Target, an HNH nuclease domain-containing protein from a marine sediment metagenome: MSKKYKGLKRTPRDKTLDDLQRRYIRLISGGYCKRCGEYVGERMIEVAHIYRRNRKTVRWDFRNVYPLCKDNPLTGRKGCHYQLDSDPIKMASFLYDVLTTEEVEDLQRLANMTIKDYPIDREKIKAELKEKIRLLEV

Starting design, a 66-residue minibinder: MSIEEAVEEYRRFLASARSVLIRLGREARTSGAREAARRALPILFALVAGGLEAFSRARAEERRRR

Here is the predicted structure of the unmutated complex.
Amino acid sequence: MSKKYKGLKRTPRDKTLDDLQRRYIRLISGGYCKRCGEYVGERMIEVAHIYRRNRKTVRWDFRNVYPLCKDNPLTGRKGCHYQLDSDPIKMASFLYDVLTTEEVEDLQRLANMTIKDYPIDREKIKAELKEKIRLLEV
Amino acid sequence: MSIEEAVEEYRRFLASARSVLIRLGREARTSGAREAARRALPILFALVAGGLEAFSRARAEERRRR
């Protein structure tokens, strides 16, 4: 019964889209942190969100997600992901390093909308992420 | 050349370009050259987006011809 609704396809779940996005972000990063520029390897790259993941309108918007280094357990050094999450001034500085003012304003507008006002196409997001990953995988 | 053959050639090009830029960013002789390679990595983002758009458009046109 449920298989016949929404065009015979199941709507992709958040985890499915998150996993694809993480794969793509790690691939496109080449293992480099977008903020500090250091090579840490893909496994040490986290997907950092500007607007948190509960903002579904922008959760998978590429202007909202960046490859940032995670904390280094061997040295105890806090990664850029932690640093930006814990310091609003650093977050703001980073935003304007990676986005134009117009892009920041647009992202803010979308993040403050609901899914009812700005519906997202989960099947399209899934298909585009899969194709982008395929273009980059050897 | 078919659309899928073009996609496969493009994938090989992207894989090569990505590998070169990652290696140069780590192993180039000077710090300036390593930095330049790392600053060029975002060009892959544009190439992926461009390929996605171009191949999507080509496939849509093929469907309209049927």

The site combines a helical surface of the target (Tyr24, Leu27, Ile28 and residues from Glu128 to Leu136) with loop residues including Gly30, Tyr32, Glu42 and Glu137. The binder lays two helices across it. All effects on binding described here, like the structures, are computed rather than measured in a laboratory. Each candidate is compared with the parent sequence, the best design up to that point.

## Candidate 1: L52I

Binder Leu52, in helix 2, rests against target Glu128, Glu131 and Lys132. With L52I, predicted affinity falls. Ile52 trades Glu128 for target Leu135, and its branching near the backbone may fit less well here.

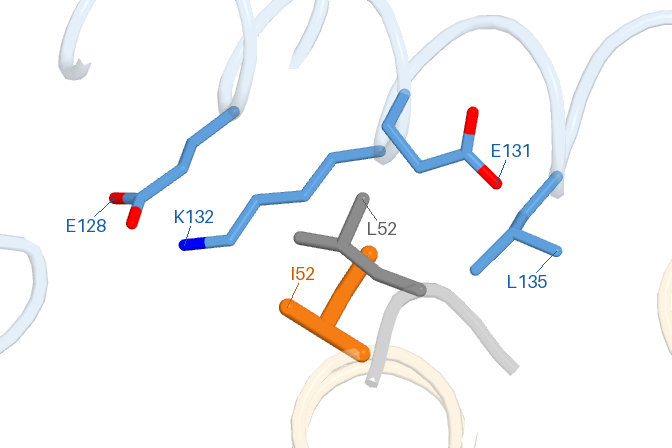
L52I near target Glu128, Glu131, Lys132 and Leu135, with the old side chain gray, the new one orange and target residues blue. Each close-up shows one of several predicted models, with close polar atoms joined by dashes; a bond that most other predictions lack is treated as absent in the text.

## Candidate 2: L41F+F45E+L52I

L52I returns with swaps at binder Leu41, which touches target Tyr32, and Phe45, which covers target Tyr24, Ile28 and Phe62. The candidate comes out ahead in the prediction and becomes the parent sequence. Phe41 spreads over target Ser29, Gly30 and Tyr32, while Glu45 keeps only Ile28. Since L52I alone was unfavorable, the gain probably involves one or both of the other swaps.

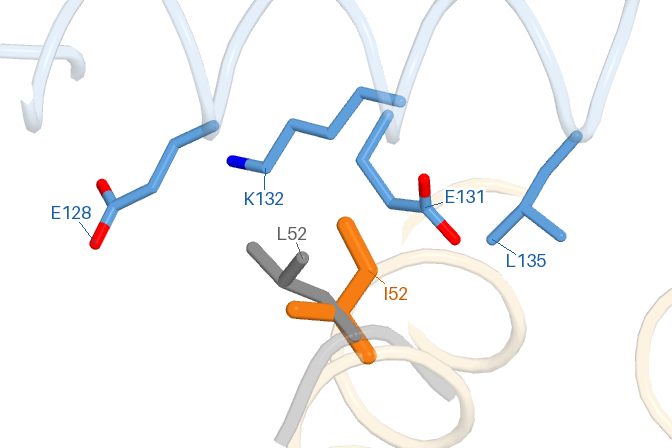
L52I among target Glu128, Glu131, Lys132 and Leu135.

## Candidate 3: R11E+R18M+R26I

In helix 1, binder Arg11 contacts target Arg134, Leu135 and the Glu137 backbone. Arg18 bonds to the target's Leu27 backbone and pairs with Glu42, while Arg26 grazes target Tyr39. The predicted effect is strongly negative, and no reliable pose emerges. Losing the arginines' polar contacts is a plausible cause.

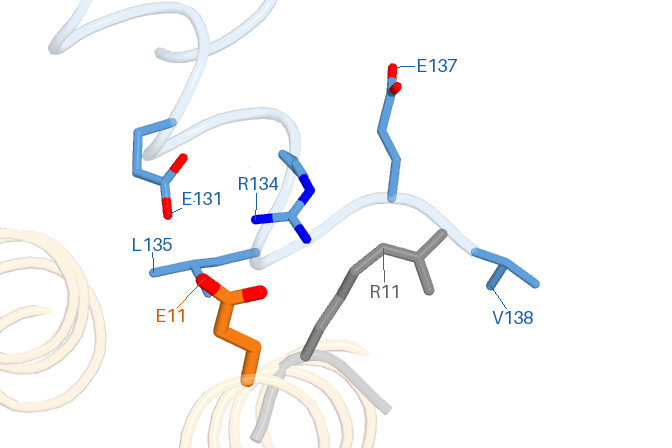
R11E laid onto the parent's pose, near target Arg134, Leu135 and Glu137.

## Candidate 4: R38N+E45I

Binder Arg38 lies against target Tyr32 and Gly37, and Glu45 against target Ile28. The modelled interaction gets much weaker. Ile45 still meets Ile28, but Asn38 only brushes target Lys34, suggesting that reduced contact with the loop contributes.

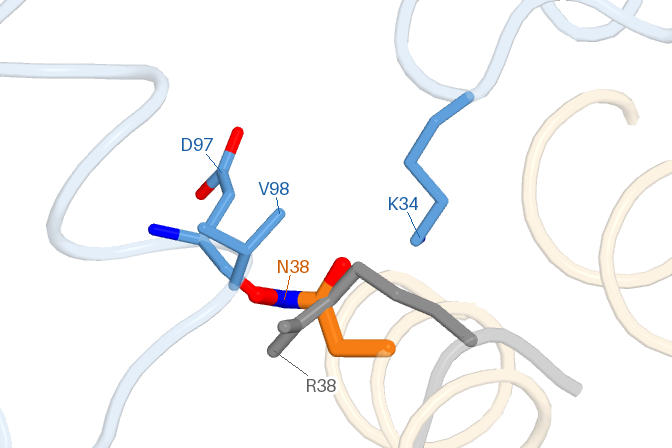
R38N near target Lys34, Asp97 and Val98, with the old binder laid onto the new pose.

## Candidate 5: L14F+R38W

Aromatics replace binder Leu14, which touches target Leu135, and Arg38, at the target's Tyr32 loop. Predicted affinity falls sharply. The binder cannot be placed with confidence, so crowding by either ring is only a possibility.

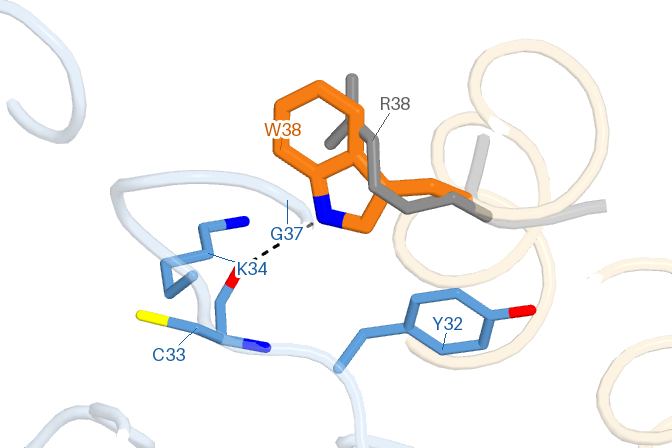
R38W beside target Tyr32, Cys33, Lys34 and Gly37.

## Candidate 6: A15Q+T30S

Binder Ala15 touches target Val138, whereas Thr30, in the binder's loop, has no lasting contact. The modelled interaction gets stronger, and both swaps are carried forward. Gln15 meets target Leu136 and hydrogen-bonds to the Glu137 backbone. Ser30 stays off the interface, making glutamine the likelier contributor, though neither swap is tested alone.

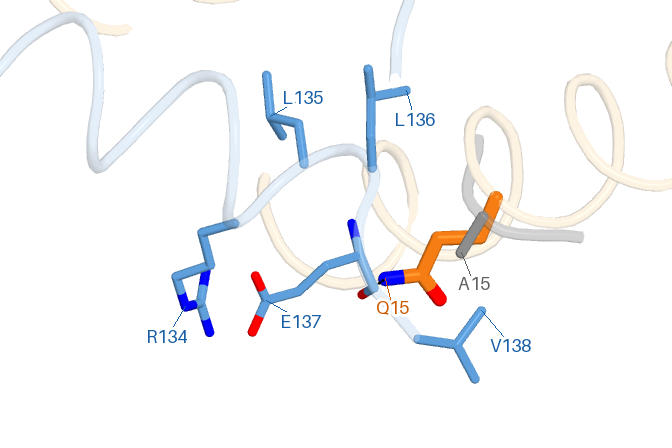
A15Q beside target Arg134 through Val138.

## Candidate 7: R11P

Binder Arg11 bonds to the target backbone at Arg134 and Glu137 and lies along Arg134 and Leu135, despite the nearby like charge. R11P comes out behind in the prediction. Proline keeps only Leu135, and the salt bridge from binder Glu8 to Arg134 disappears. Proline's short reach and inability to donate hydrogen bonds may both matter.

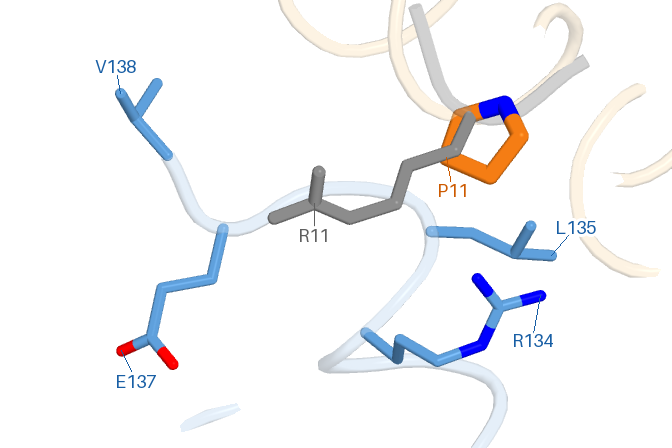
R11P with target Arg134, Leu135, Glu137 and Val138.

## Candidate 8: E45K+R59E

These swaps reverse the charges of binder Glu45, on target Ile28, and Arg59, salt-bridged to target Glu131. Predicted affinity falls steeply, with no dependable pose. Repulsion between Glu59 and Glu131 is a reasonable guess, but Lys45 could also be responsible.

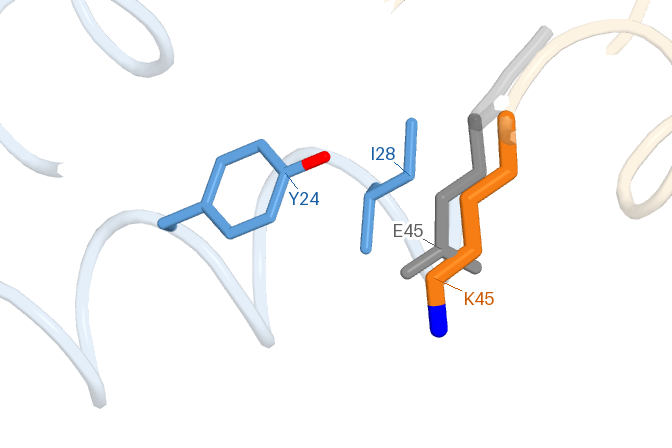
E45K laid onto the parent's pose, near target Tyr24 and Ile28.

## Candidate 9: G25V

Binder Gly25, in helix 1, hydrogen-bonds through its backbone to target Tyr32. The predicted effect of G25V is about neutral, and the parent sequence stays. Valine contacts target Tyr32 and Tyr39, but the hydrogen bond goes, as do contacts from binder Ile22 and Arg26. The gains and losses may cancel.

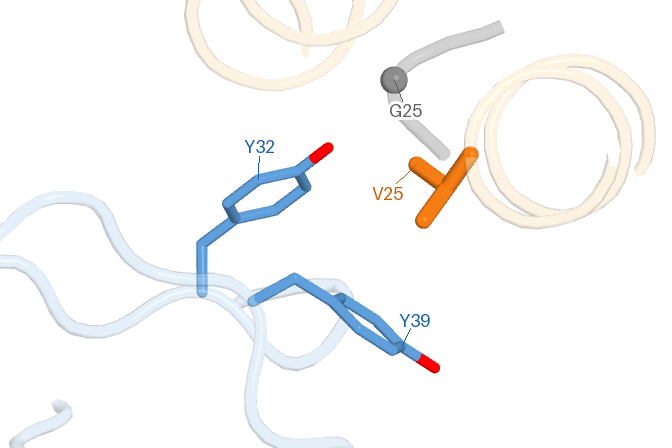
G25V beside target Tyr32 and Tyr39.

## Candidate 10: A37N

Binder Ala37, in helix 2, makes no consistent contact with the target. Predicted affinity rises with A37N, which joins the parent sequence. Asn37 hydrogen-bonds to target Tyr32, and binder Gln15 adds a bond to the target's Arg134 backbone. The short amide appears well placed to reach the tyrosine.

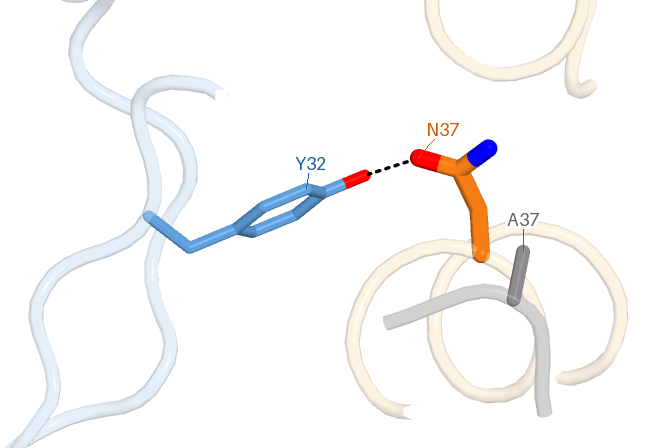
A37N beside target Tyr32.

## Candidate 11: N37W

Tryptophan replaces binder Asn37, the hydrogen-bond partner of target Tyr32. The modelled interaction gets weaker. Trp37 finds no stable contact, and although the binder backbone now bonds to Tyr32, Arg18 and Leu44 lose touch with target Leu136. Bulk seems a poor substitute for a well-placed polar group.

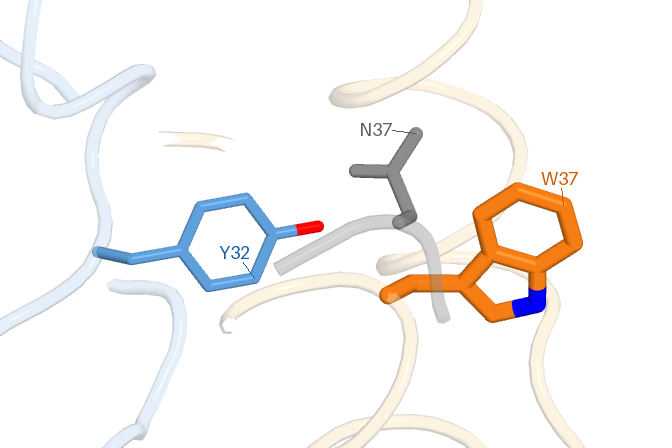
N37W beside target Tyr32.

## Candidate 12: R11M

Binder Arg11 sits against target Leu135 and the similarly charged Arg134, and R11M makes the position neutral. The candidate comes out far behind in the prediction. Met11 only skims target Leu135 and Val138, the pose shifts, and binder Leu14 loses Leu135. Arginine may help seat helix 1 enough to outweigh any repulsion.

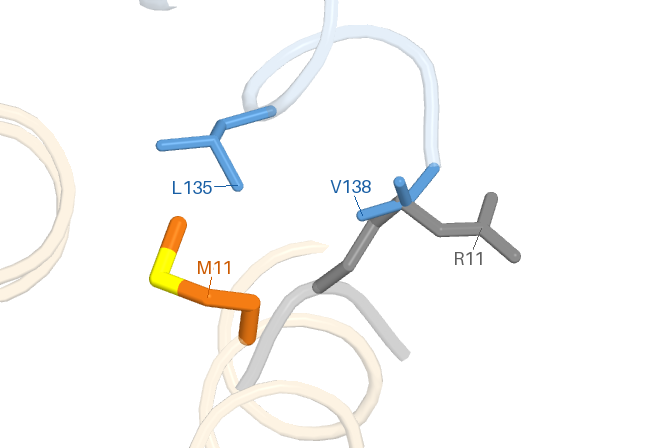
R11M near target Leu135 and Val138, with the old binder laid onto the new pose.

## Candidate 13: E8D+Q15D+I52Q

Binder Glu8 pairs with target Arg134, Gln15 bonds to the nearby target backbone, and Ile52 contacts target Glu131, Lys132 and Leu135. The predicted effect is heavily negative, leaving the pose uncertain. Aspartate cannot donate glutamine's hydrogen bonds and Gln52 is less hydrophobic, but the loss cannot be assigned to one swap.

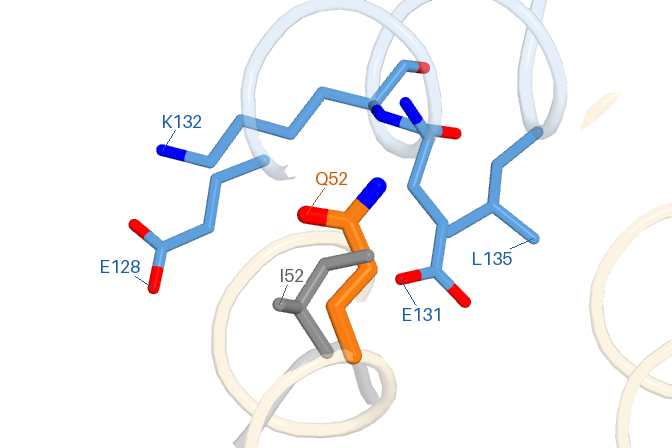
I52Q laid onto the parent's pose, near target Glu128, Glu131, Lys132 and Leu135.

## Candidate 14: Q15A+F41L+E45Y

Binder Gln15, bonded to the target backbone, and Phe41, on target Ser29, Gly30 and Tyr32, revert to their starting residues. Tyrosine replaces Glu45 on target Ile28. Predicted affinity falls a long way. The binder shifts, Ala15 makes no regular contact, Leu41 reaches only Tyr32, and Tyr45 stays on Ile28. The smaller side chains at 15 and 41 may loosen both helices.

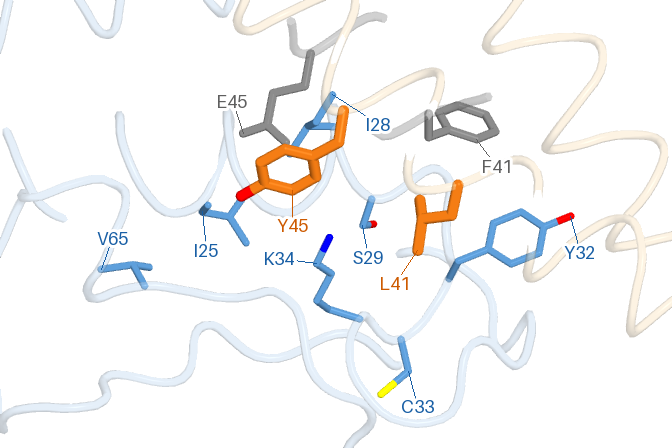
F41L and E45Y near target Ile28, Ser29 and Tyr32.

## Candidate 15: N37Q+R38Y

Binder Asn37 and Arg38 both engage target Tyr32, and Arg38 also touches target Gly37. The modelled interaction becomes far weaker. Tyr38 keeps both partners and adds target Lys34, including a bond to its backbone, while Gln37 loses the Tyr32 bond. The longer amide may be misaligned, though losing arginine could also count.

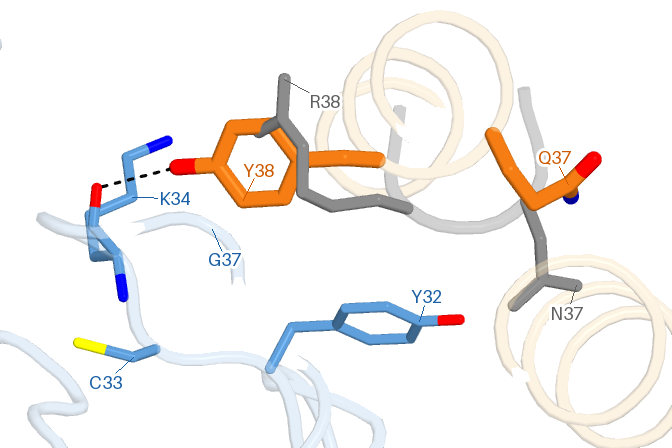
N37Q and R38Y with target Tyr32, Cys33, Lys34 and Gly37.

## Candidate 16: E8D+R11Q

Binder Glu8 and Arg11 both meet target Arg134, with Arg11 also on Leu135. This pair of swaps comes out far behind in the prediction. Yet Asp8 keeps the salt bridge, and Gln11 retains the packing and hydrogen-bonds to Arg134. The contacts do not explain the loss.

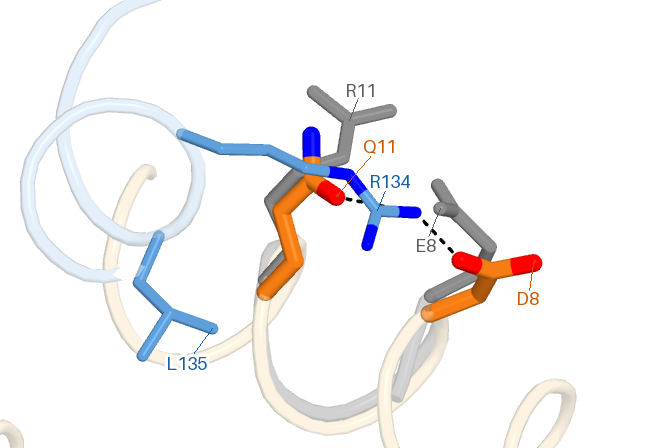
E8D and R11Q beside target Arg134 and Leu135.

## Candidate 17: E8D+L14F+R59I

Binder Glu8 and Arg59 form salt bridges with target Arg134 and Glu131, respectively, and Leu14 rests on target Leu135. Predicted affinity falls sharply. Phe14 still touches Leu135, but Asp8 and Ile59 disengage, so the missing salt bridges are a likely cause.

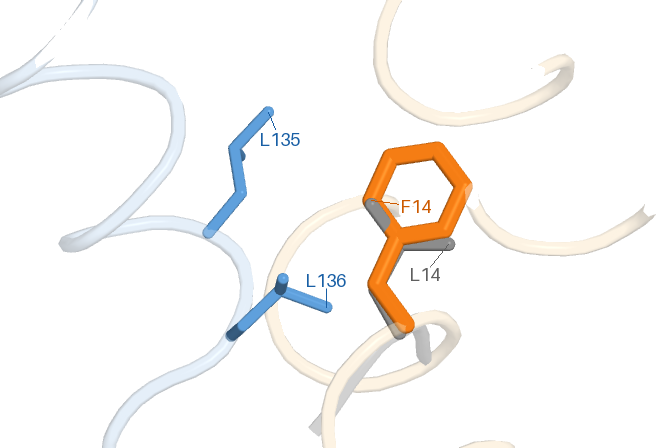
L14F beside target Leu135 and Leu136.

## Candidate 18: G25M+R38M

Binder Gly25 now only grazes target Tyr32, while Arg38 leans on target Tyr32 and Gly37. The predicted effect is strongly negative. Met25 engages Tyr32, Met38 contacts target Lys34 and Gly37, and binder Asn37 loses its hydrogen bond. This rearrangement around Tyr32 may cost more than it adds.

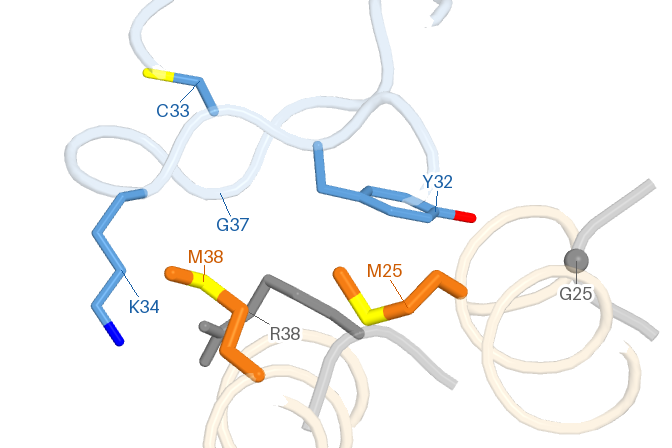
G25M and R38M with target Tyr32, Cys33, Lys34 and Gly37.

## Final design and target preferences

Candidate 10, carrying A15Q+T30S+A37N+L41F+F45E+L52I, is the best overall. It comes out far ahead of the starting design in the prediction, with a confidently modelled interface.

Final sequence: MSIEEAVEEYRRFLQSARSVLIRLGREARSSGAREANRRAFPILEALVAGGIEAFSRARAEERRRR

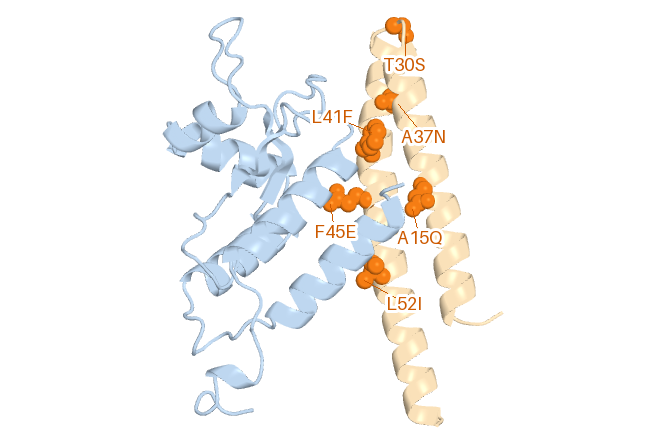
The final complex, with the target pale blue, the binder pale orange and side chains that differ from the start as orange spheres.

On binder helix 1, the predictions favor long polar side chains facing target Arg134 through Glu137: Glu8 for a salt bridge, Arg11 for packing and Gln15 for hydrogen bonds to the backbone. Hydrophobic Leu14 covers target Leu135, and Arg18 reaches target Leu27 and Glu42.

On helix 2, they favor the short amide of Asn37, the long Arg38 and aromatic Phe41 around target Tyr32. Binder Leu44, Val48 and Ile52 supply hydrophobic contact with the target's helices, Glu45 touches target Ile28, and positive Arg59 pairs with target Glu131.

Single swaps support Arg11 and Asn37 most directly, while the other preferences rest on combined swaps or contacts alone. The predictions argue against replacing Arg11 merely because it neighbors a like charge, and against enlarging residue 37. Every candidate that replaces Glu8, Arg38 or Arg59 is also predicted to fall far behind, although each carries other swaps.